Client: The target is a DUF4158 domain-containing protein from Poribacteria bacterium: MPKPTASTTYFFTQAEHEILKSICAYMVGVPCDTALDIPVITIDTFVKQLPKTLRTQLRFALFLFQWAPVIFIGKLRHFTQLDPPDAVRYIDTWAKSRLGVRRKLFRGLRDIAFLGYYSAR

The starting nanobody, numbered sequentially along its chain, is: QVQLVESGGALVQPGGSLRLSCAASGFTSNIVIMRWYRQAPGKEREWVAGINYIIGSTSYEDSVKGRFTISRDDARNTVYLQMNSLKPEDTAVYYCAAFVVDYGGFFGLYRYWGQGTQVTVSS

Modelled complex:
Amino acid sequence: MPKPTASTTYFFTQAEHEILKSICAYMVGVPCDTALDIPVITIDTFVKQLPKTLRTQLRFALFLFQWAPVIFIGKLRHFTQLDPPDAVRYIDTWAKSRLGVRRKLFRGLRDIAFLGYYSAR
Amino acid sequence: QVQLVESGGALVQPGGSLRLSCAASGFTSNIVIMRWYRQAPGKEREWVAGINYIIGSTSYEDSVKGRFTISRDDARNTVYLQMNSLKPEDTAVYYCAAFVVDYGGFFGLYRYWGQGTQVTVSS
Repeated sequence: MPKPTASTTYFFTQAEHEILKSICAYMVGVPCDTALDIPVITIDTFVKQLPKTLRTQLRFALFLFQWAPVIFIGKLRHFTQLDPPDAVRYIDTWAKSRLGVRRKLFRGLRDIAFLGYYSAR
Repeated sequence: QVQLVESGGALVQPGGSLRLSCAASGFTSNIVIMRWYRQAPGKEREWVAGINYIIGSTSYEDSVKGRFTISRDDARNTVYLQMNSLKPEDTAVYYCAAFVVDYGGFFGLYRYWGQGTQVTVSS
């Protein structure tokens, strides 16, 4: 019998993979390049196996994080379009937010990035 | 909460073999990664080997690759580190670490440590 082929079905879209890659780069302190491709695929693989509520929460957090720089630092650019000083400032607004929900969503994004990067070693 | 107990550390001769065990208890169904670390006297703790429970992969630090094997026994919630061809530079306290997903409310990743087990490789 032939071996089953590995599934290439991803939970996140290609656009969401790019957001995750950028998040990994900032959280770990490494260049945002192809060295992060495996960590991002690892994140996708983990998230597919999480409960639906956590998968939805992480997707919502990605969406909000990508689209909200105009709200929190006044820039008409998505997170992945920010230059590094603006991106660091933007990340800081999430980490130090007075809104508990916003801090917890940010922690989730940070922790999934760490999980992907360090588990892929 | 998760608790980890390492065992199997001993004094062995160079070239010898040893198997470490890390028994997990508590909310063990939430463990997603198990890793072994070691800390030699006067040195920083360093990663040795890891096993990812979700994708089933294993990984090793370069200096132990081919000599050490990480494995698991799901029925006993136990992770093993088989150490072969031991060298004096493998002398360290070996620590087990578990990475646990919090499934309540918000996603979170927590790391728990065991107490460590001493491995000494000396003639």

Consultant: All structures and outcomes here come from computation, not from experiment.

Client: Is Ile54 to Leu, in the binder's CDR2, tolerated without loss of affinity?

Consultant: Yes, and predicted affinity even improves, so this mutant becomes the parent for the next edit. Both side chains rest against the target's Phe46 and Gln49, so the contacts alone don't explain the gain.

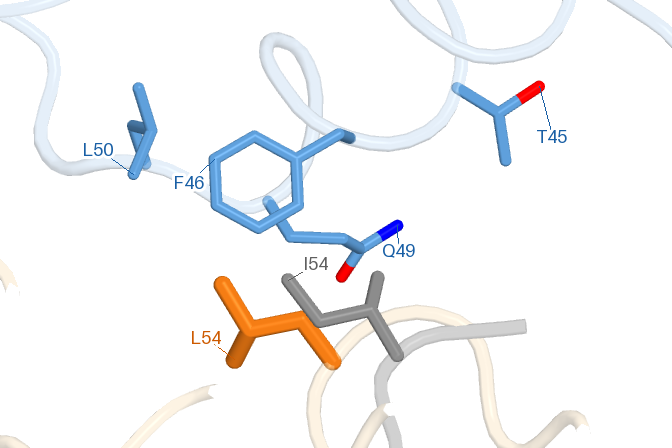
Ile54 to Leu, with the old side chain gray, the new one orange, and target Thr45, Phe46, Gln49 and Leu50 blue. Each close-up shows one of several predicted models, with close polar atoms joined by dashes; some don't hold up in repeat predictions, and the text doesn't count them.

Client: Would Ile55 to Tyr, next door, make binding worse or better?

Consultant: Worse, by prediction, so Ile55 stays. Isoleucine lies against the target's Thr45 and Phe46, whereas tyrosine meets Thr42 instead. The larger ring may not fit where isoleucine sits.

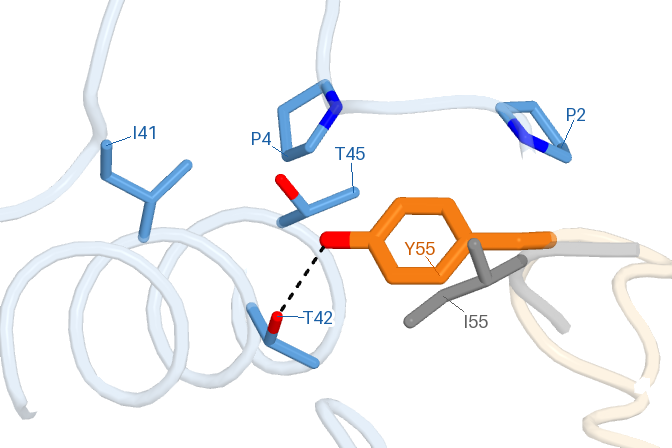
Ile55 to Tyr near target Ile41, Thr42 and Thr45, with the parent laid onto the mutant's pose.

Client: Rate Phe106 to Asp in CDR3: helps, hurts, or neutral?

Consultant: It hurts predicted binding badly and is dropped. The phenylalanine nestles among the target's Gln57, Val101, Lys104 and Leu105, while the mutant cannot be placed reliably. A short, charged side chain is probably a poor substitute on this largely hydrophobic patch.

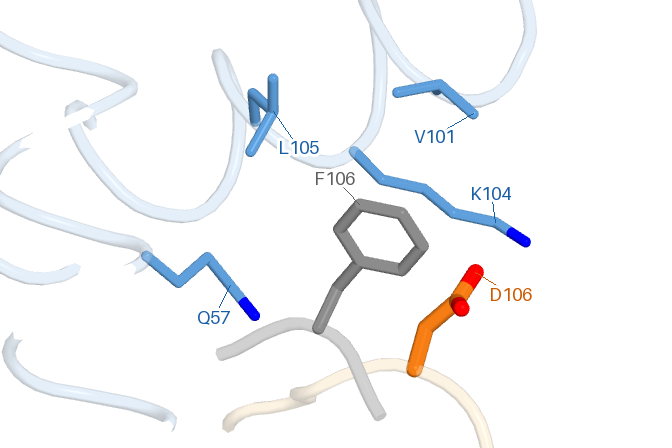
Phe106 to Asp near target Gln57, Val101, Lys104 and Leu105, with the mutant laid onto the parent's pose.

Client: If the parent acquires Val101 to Leu in CDR3, which way does binding move?

Consultant: Sharply downward, the predictions say, so valine stays. It touches the target's Leu50, and with leucine no dependable binding arrangement emerges. Both are hydrophobic, so the trouble may be leucine's extra length or its effect on the loop's shape.

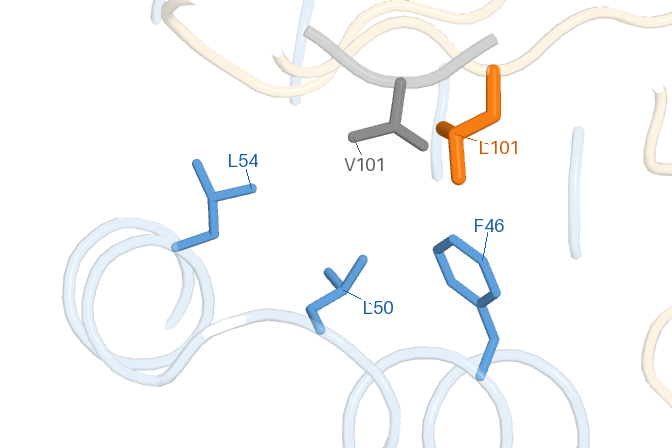
Val101 to Leu beside target Phe46, Leu50 and Leu54.

Client: Does the binder tolerate Phe99 to Tyr in CDR3?

Consultant: Yes, modelled affinity rises, and the edit is carried forward. Phenylalanine has no consistent partner on the target, but tyrosine leans against the target's Tyr118. The added hydroxyl may favor a better ring position, though no hydrogen bond to the target appears.

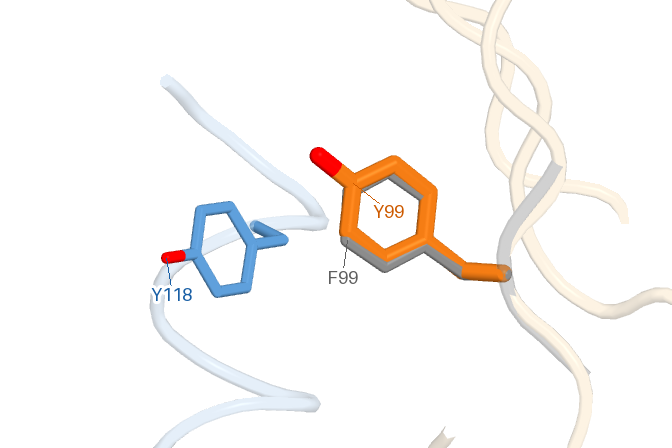
Phe99 to Tyr beside target Tyr118, with the parent laid onto the mutant's pose.

Client: Would Phe107 to Ile together with Gly108 to Arg, both in CDR3, be worse or better?

Consultant: Better for predicted binding, and both join the parent. Like phenylalanine, Ile107 contacts the target's Phe46 and Ile112, but it trades target Gly108 and Asp111 for Leu58, giving it wholly hydrophobic partners. The binder's glycine only grazes target Asp111, whereas Arg108 forms a salt bridge with it and lies along target Arg107.

That may outweigh the like charges of target Arg107 and Arg110 and a lost contact between binder Leu109 and target Leu115. Neither edit can take the credit alone.

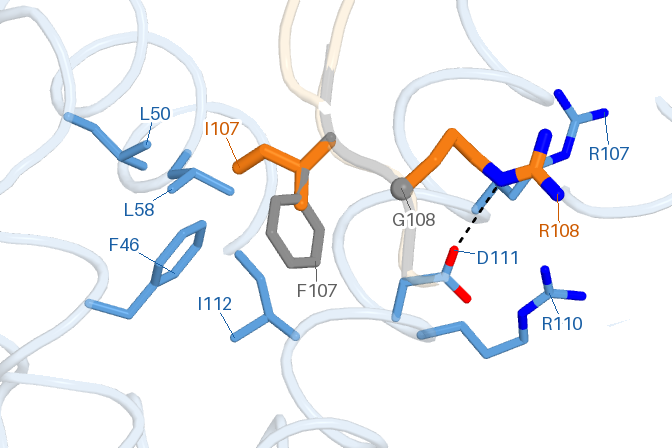
Phe107 to Ile and Gly108 to Arg among target Phe46, Leu58, Arg107, Arg110, Asp111 and Ile112.

Client: How do you rate Ile55 to Val in CDR2?

Consultant: It hurts computed binding greatly, so the parent stands. In this parent, isoleucine reaches the target's Ile38, Ile41 and Thr45, while valine merely brushes Thr45. Elsewhere, binder Tyr103 gains target Phe46, and binder Ile33 loses target Leu115. Valine seems too short to span this patch.

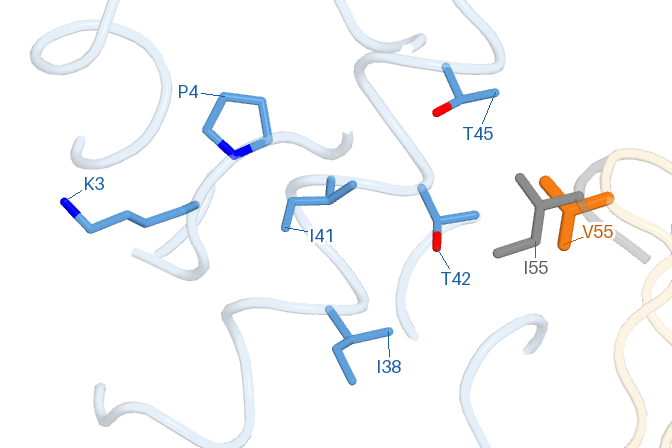
Ile55 to Val beside target Ile38, Ile41, Thr42 and Thr45.

Client: Which direction would binding take with Leu54 to Val in CDR2?

Consultant: Downward, as modelled, so leucine is kept. Both contact the target's Thr42 and Phe46, but valine exchanges Leu115 for Thr45, and binder Val32 picks up target Phe46. The shorter side chain apparently cannot bridge to the helix carrying Leu115.

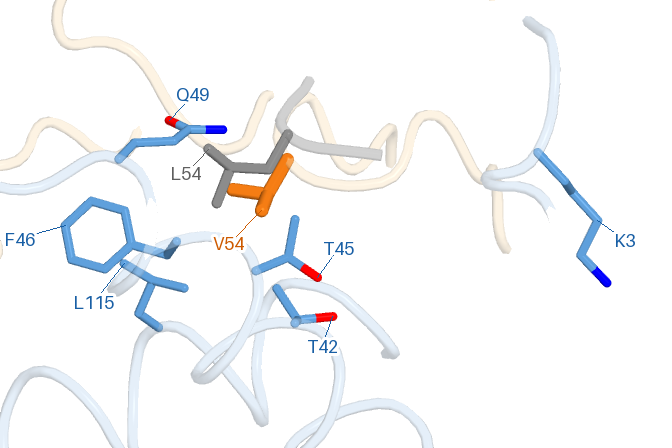
Leu54 to Val among target Thr42, Thr45, Phe46 and Leu115.

Client: Is Tyr99 to Ala in CDR3 tolerated?

Consultant: No, much of the predicted affinity is lost, and tyrosine stays. Alanine has no ring to lay against the target's Tyr118, and the mutant's placement becomes uncertain. That suggests the ring anchors this part of the interface or supports the loop.

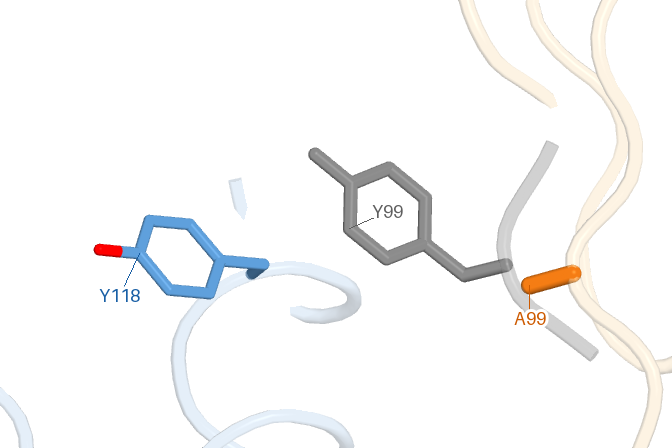
Tyr99 to Ala beside target Tyr118.

Client: Hypothetically, would Tyr99 to Trp with Arg108 to Ser make this binder worse or better?

Consultant: Far worse in the predictions, so neither is kept. Tryptophan still meets the target's Tyr118. Serine hydrogen-bonds to target Arg107 but gives up the salt bridge to Asp111. Binder Leu109 regains target Leu115, while binder Ile55 loses target Ile41. The missing salt bridge is a plausible cause, but tryptophan's bulk could also contribute.

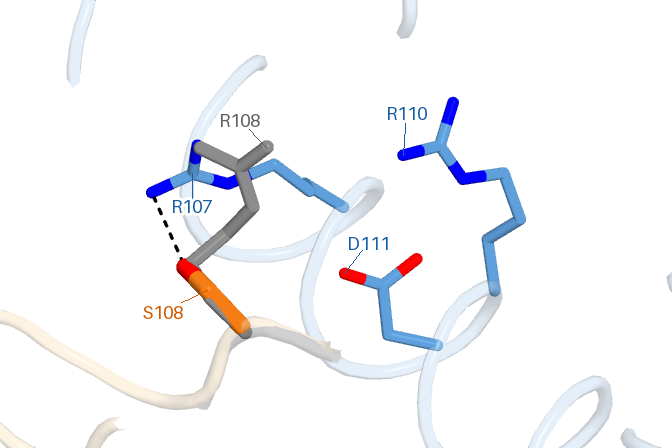
Arg108 to Ser beside target Arg107, Arg110 and Asp111.

Client: Does Asn52 to Ser in CDR2 help, hurt, or do nothing?

Consultant: It is predicted to hurt severely, and asparagine stays. Asparagine hydrogen-bonds to the target's Thr42, whereas serine bonds to Ser119. Binder Leu54 loses target Thr42, and binder Ile55 shifts onto it from target Ile41 and Thr45. Although CDR3 adds contacts with target Phe46 and Leu50, the original bond may be what holds CDR2 in position.

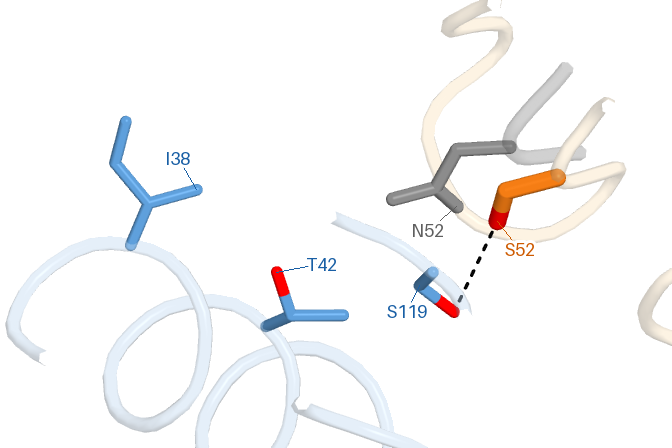
Asn52 to Ser among target Ile38, Thr42 and Ser119.

Client: Suppose the parent's Leu54 goes back to Ile. Where does binding move?

Consultant: Probably nowhere: the prediction stays about flat, and leucine remains. Isoleucine keeps the target's Thr42, Phe46 and Leu115 and adds Thr45. Target Leu115 swaps binder Ile33 for Leu109, and binder Tyr103 loses target Pro51. Leucine's earlier advantage may therefore depend on the surrounding sequence.

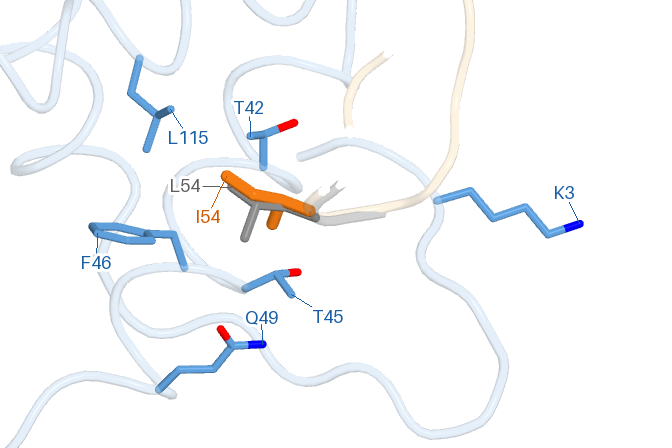
Leu54 to Ile among target Thr42, Thr45, Phe46 and Leu115.

Client: Can CDR3 take Leu109 to Glu without loss of affinity?

Consultant: No, expected affinity falls steeply, and the edit is discarded. Leucine sits against the target's Asp111 and Phe114, with a backbone hydrogen bond to Asp111. The mutant finds no convincing position, plausibly because glutamate removes hydrophobic packing and brings a negative charge next to that aspartate.

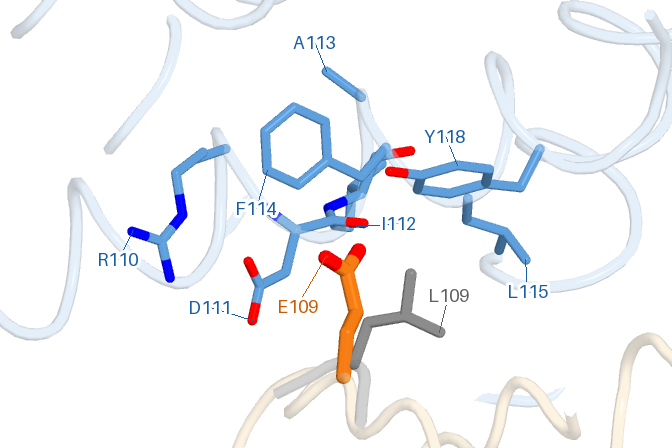
Leu109 to Glu near target Asp111, Phe114 and Leu115, with the mutant laid onto the parent's pose.

Client: Would Tyr103 to Arg in CDR3 weaken or strengthen binding?

Consultant: Neither appreciably, as computed, so the parent is unchanged. Tyrosine covers the target's Leu50, Pro51 and Leu54, while arginine retains only Leu50, and the binder's own Leu54 loses target Phe46. Arginine's long hydrocarbon stem may supply enough packing here.

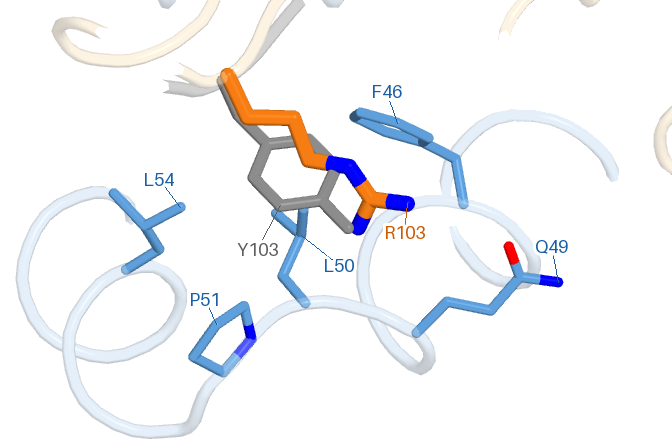
Tyr103 to Arg beside target Leu50, Pro51 and Leu54.

Client: Rate Ile55 to Gln in CDR2 combined with Gly105 to Trp in CDR3.

Consultant: The pair hurts modelled binding heavily and is dropped. Glutamine leaves the target's Ile38, Ile41 and Thr45 and only skims Thr42. Glycine lightly touches target Leu54 and Lys104, whereas tryptophan presses against target Val101, Lys104 and Leu105.

New contacts form with target Arg121 and Leu115, but binder Asn52 loses its hydrogen bond, and binder Leu54 loses target Thr42 and Leu115. A loosened CDR2 may explain the result, though either edit could be responsible.

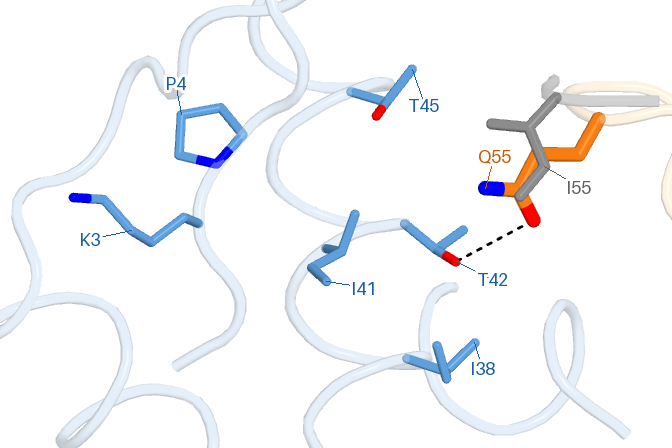
Ile55 to Gln beside target Ile38, Ile41, Thr42 and Thr45.

Client: If the parent acquires Arg35 to Leu in CDR1 and Gly56 to Glu in CDR2, which way does binding go?

Consultant: Far downward, by prediction, so neither is adopted. Arginine contacts the target's Tyr118 and hydrogen-bonds to the backbone of Arg121, despite their like charges. Leucine hardly reaches that region, and binder position 56 has no stable target contact either way.

Binder Tyr37 takes up a bond to that backbone and Leu109 gains target Leu115, but binder Ile33 loses target Tyr118. Arginine's reach may matter, although the glutamate's effect cannot be separated.

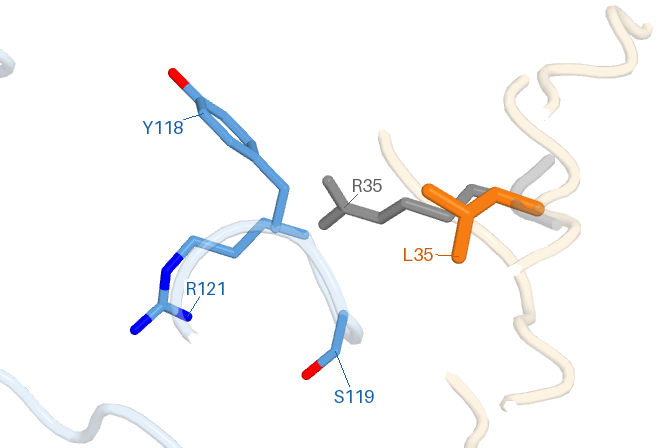
Arg35 to Leu beside target Tyr118, Ser119 and Arg121.

Client: Is Ile55 to Leu in CDR2 tolerated?

Consultant: Yes, with predicted affinity essentially unchanged, so the parent keeps isoleucine. Leucine preserves the contacts with the target's Ile38, Ile41 and Thr45 and adds Thr42, which binder Leu54 gives up. Size and hydrophobicity seem to matter more here than branching.

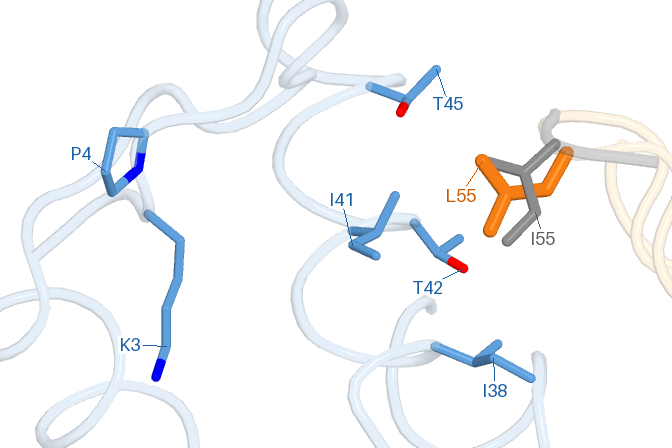
Ile55 to Leu beside target Ile38, Ile41, Thr42 and Thr45.

Client: Which design comes out best overall?

Consultant: The one carrying Ile54 to Leu, Phe99 to Tyr, Phe107 to Ile and Gly108 to Arg. It is predicted to bind far better than the starting nanobody, with a confidently modelled interface.

Its sequence is: QVQLVESGGALVQPGGSLRLSCAASGFTSNIVIMRWYRQAPGKEREWVAGINYLIGSTSYEDSVKGRFTISRDDARNTVYLQMNSLKPEDTAVYYCAAYVVDYGGFIRLYRYWGQGTQVTVSS

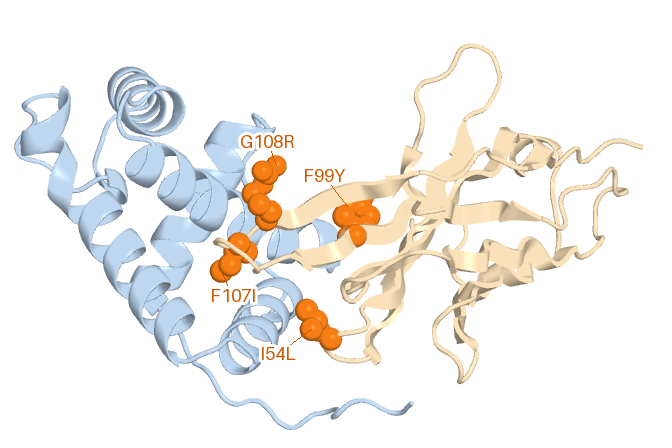
The whole final complex, with the target pale blue, the binder pale orange, and side chains that differ from the start as orange spheres.

Client: So what does this target want from a binder?

Consultant: The predictions favor hydrophobic side chains against its helices. In CDR3, that means Phe106 near target Lys104 and Leu105, a compact Val101 on target Phe46, Leu109 on target Phe114, and Tyr99 on target Tyr118. Binder Ile107 and Arg108 are favored as a pair, one on a hydrophobic patch and the other salt-bridged to target Asp111.

In CDR2, they favor leucine or isoleucine at 54 and 55, with Asn52 hydrogen-bonded to target Thr42. Binder Arg35 is probably worth keeping, while position 103 accepts tyrosine or arginine.

They argue against acidic residues at binder positions 106 and 109, shorter side chains at 52, 54, 55 and 99, tyrosine at 55, and leucine at 101.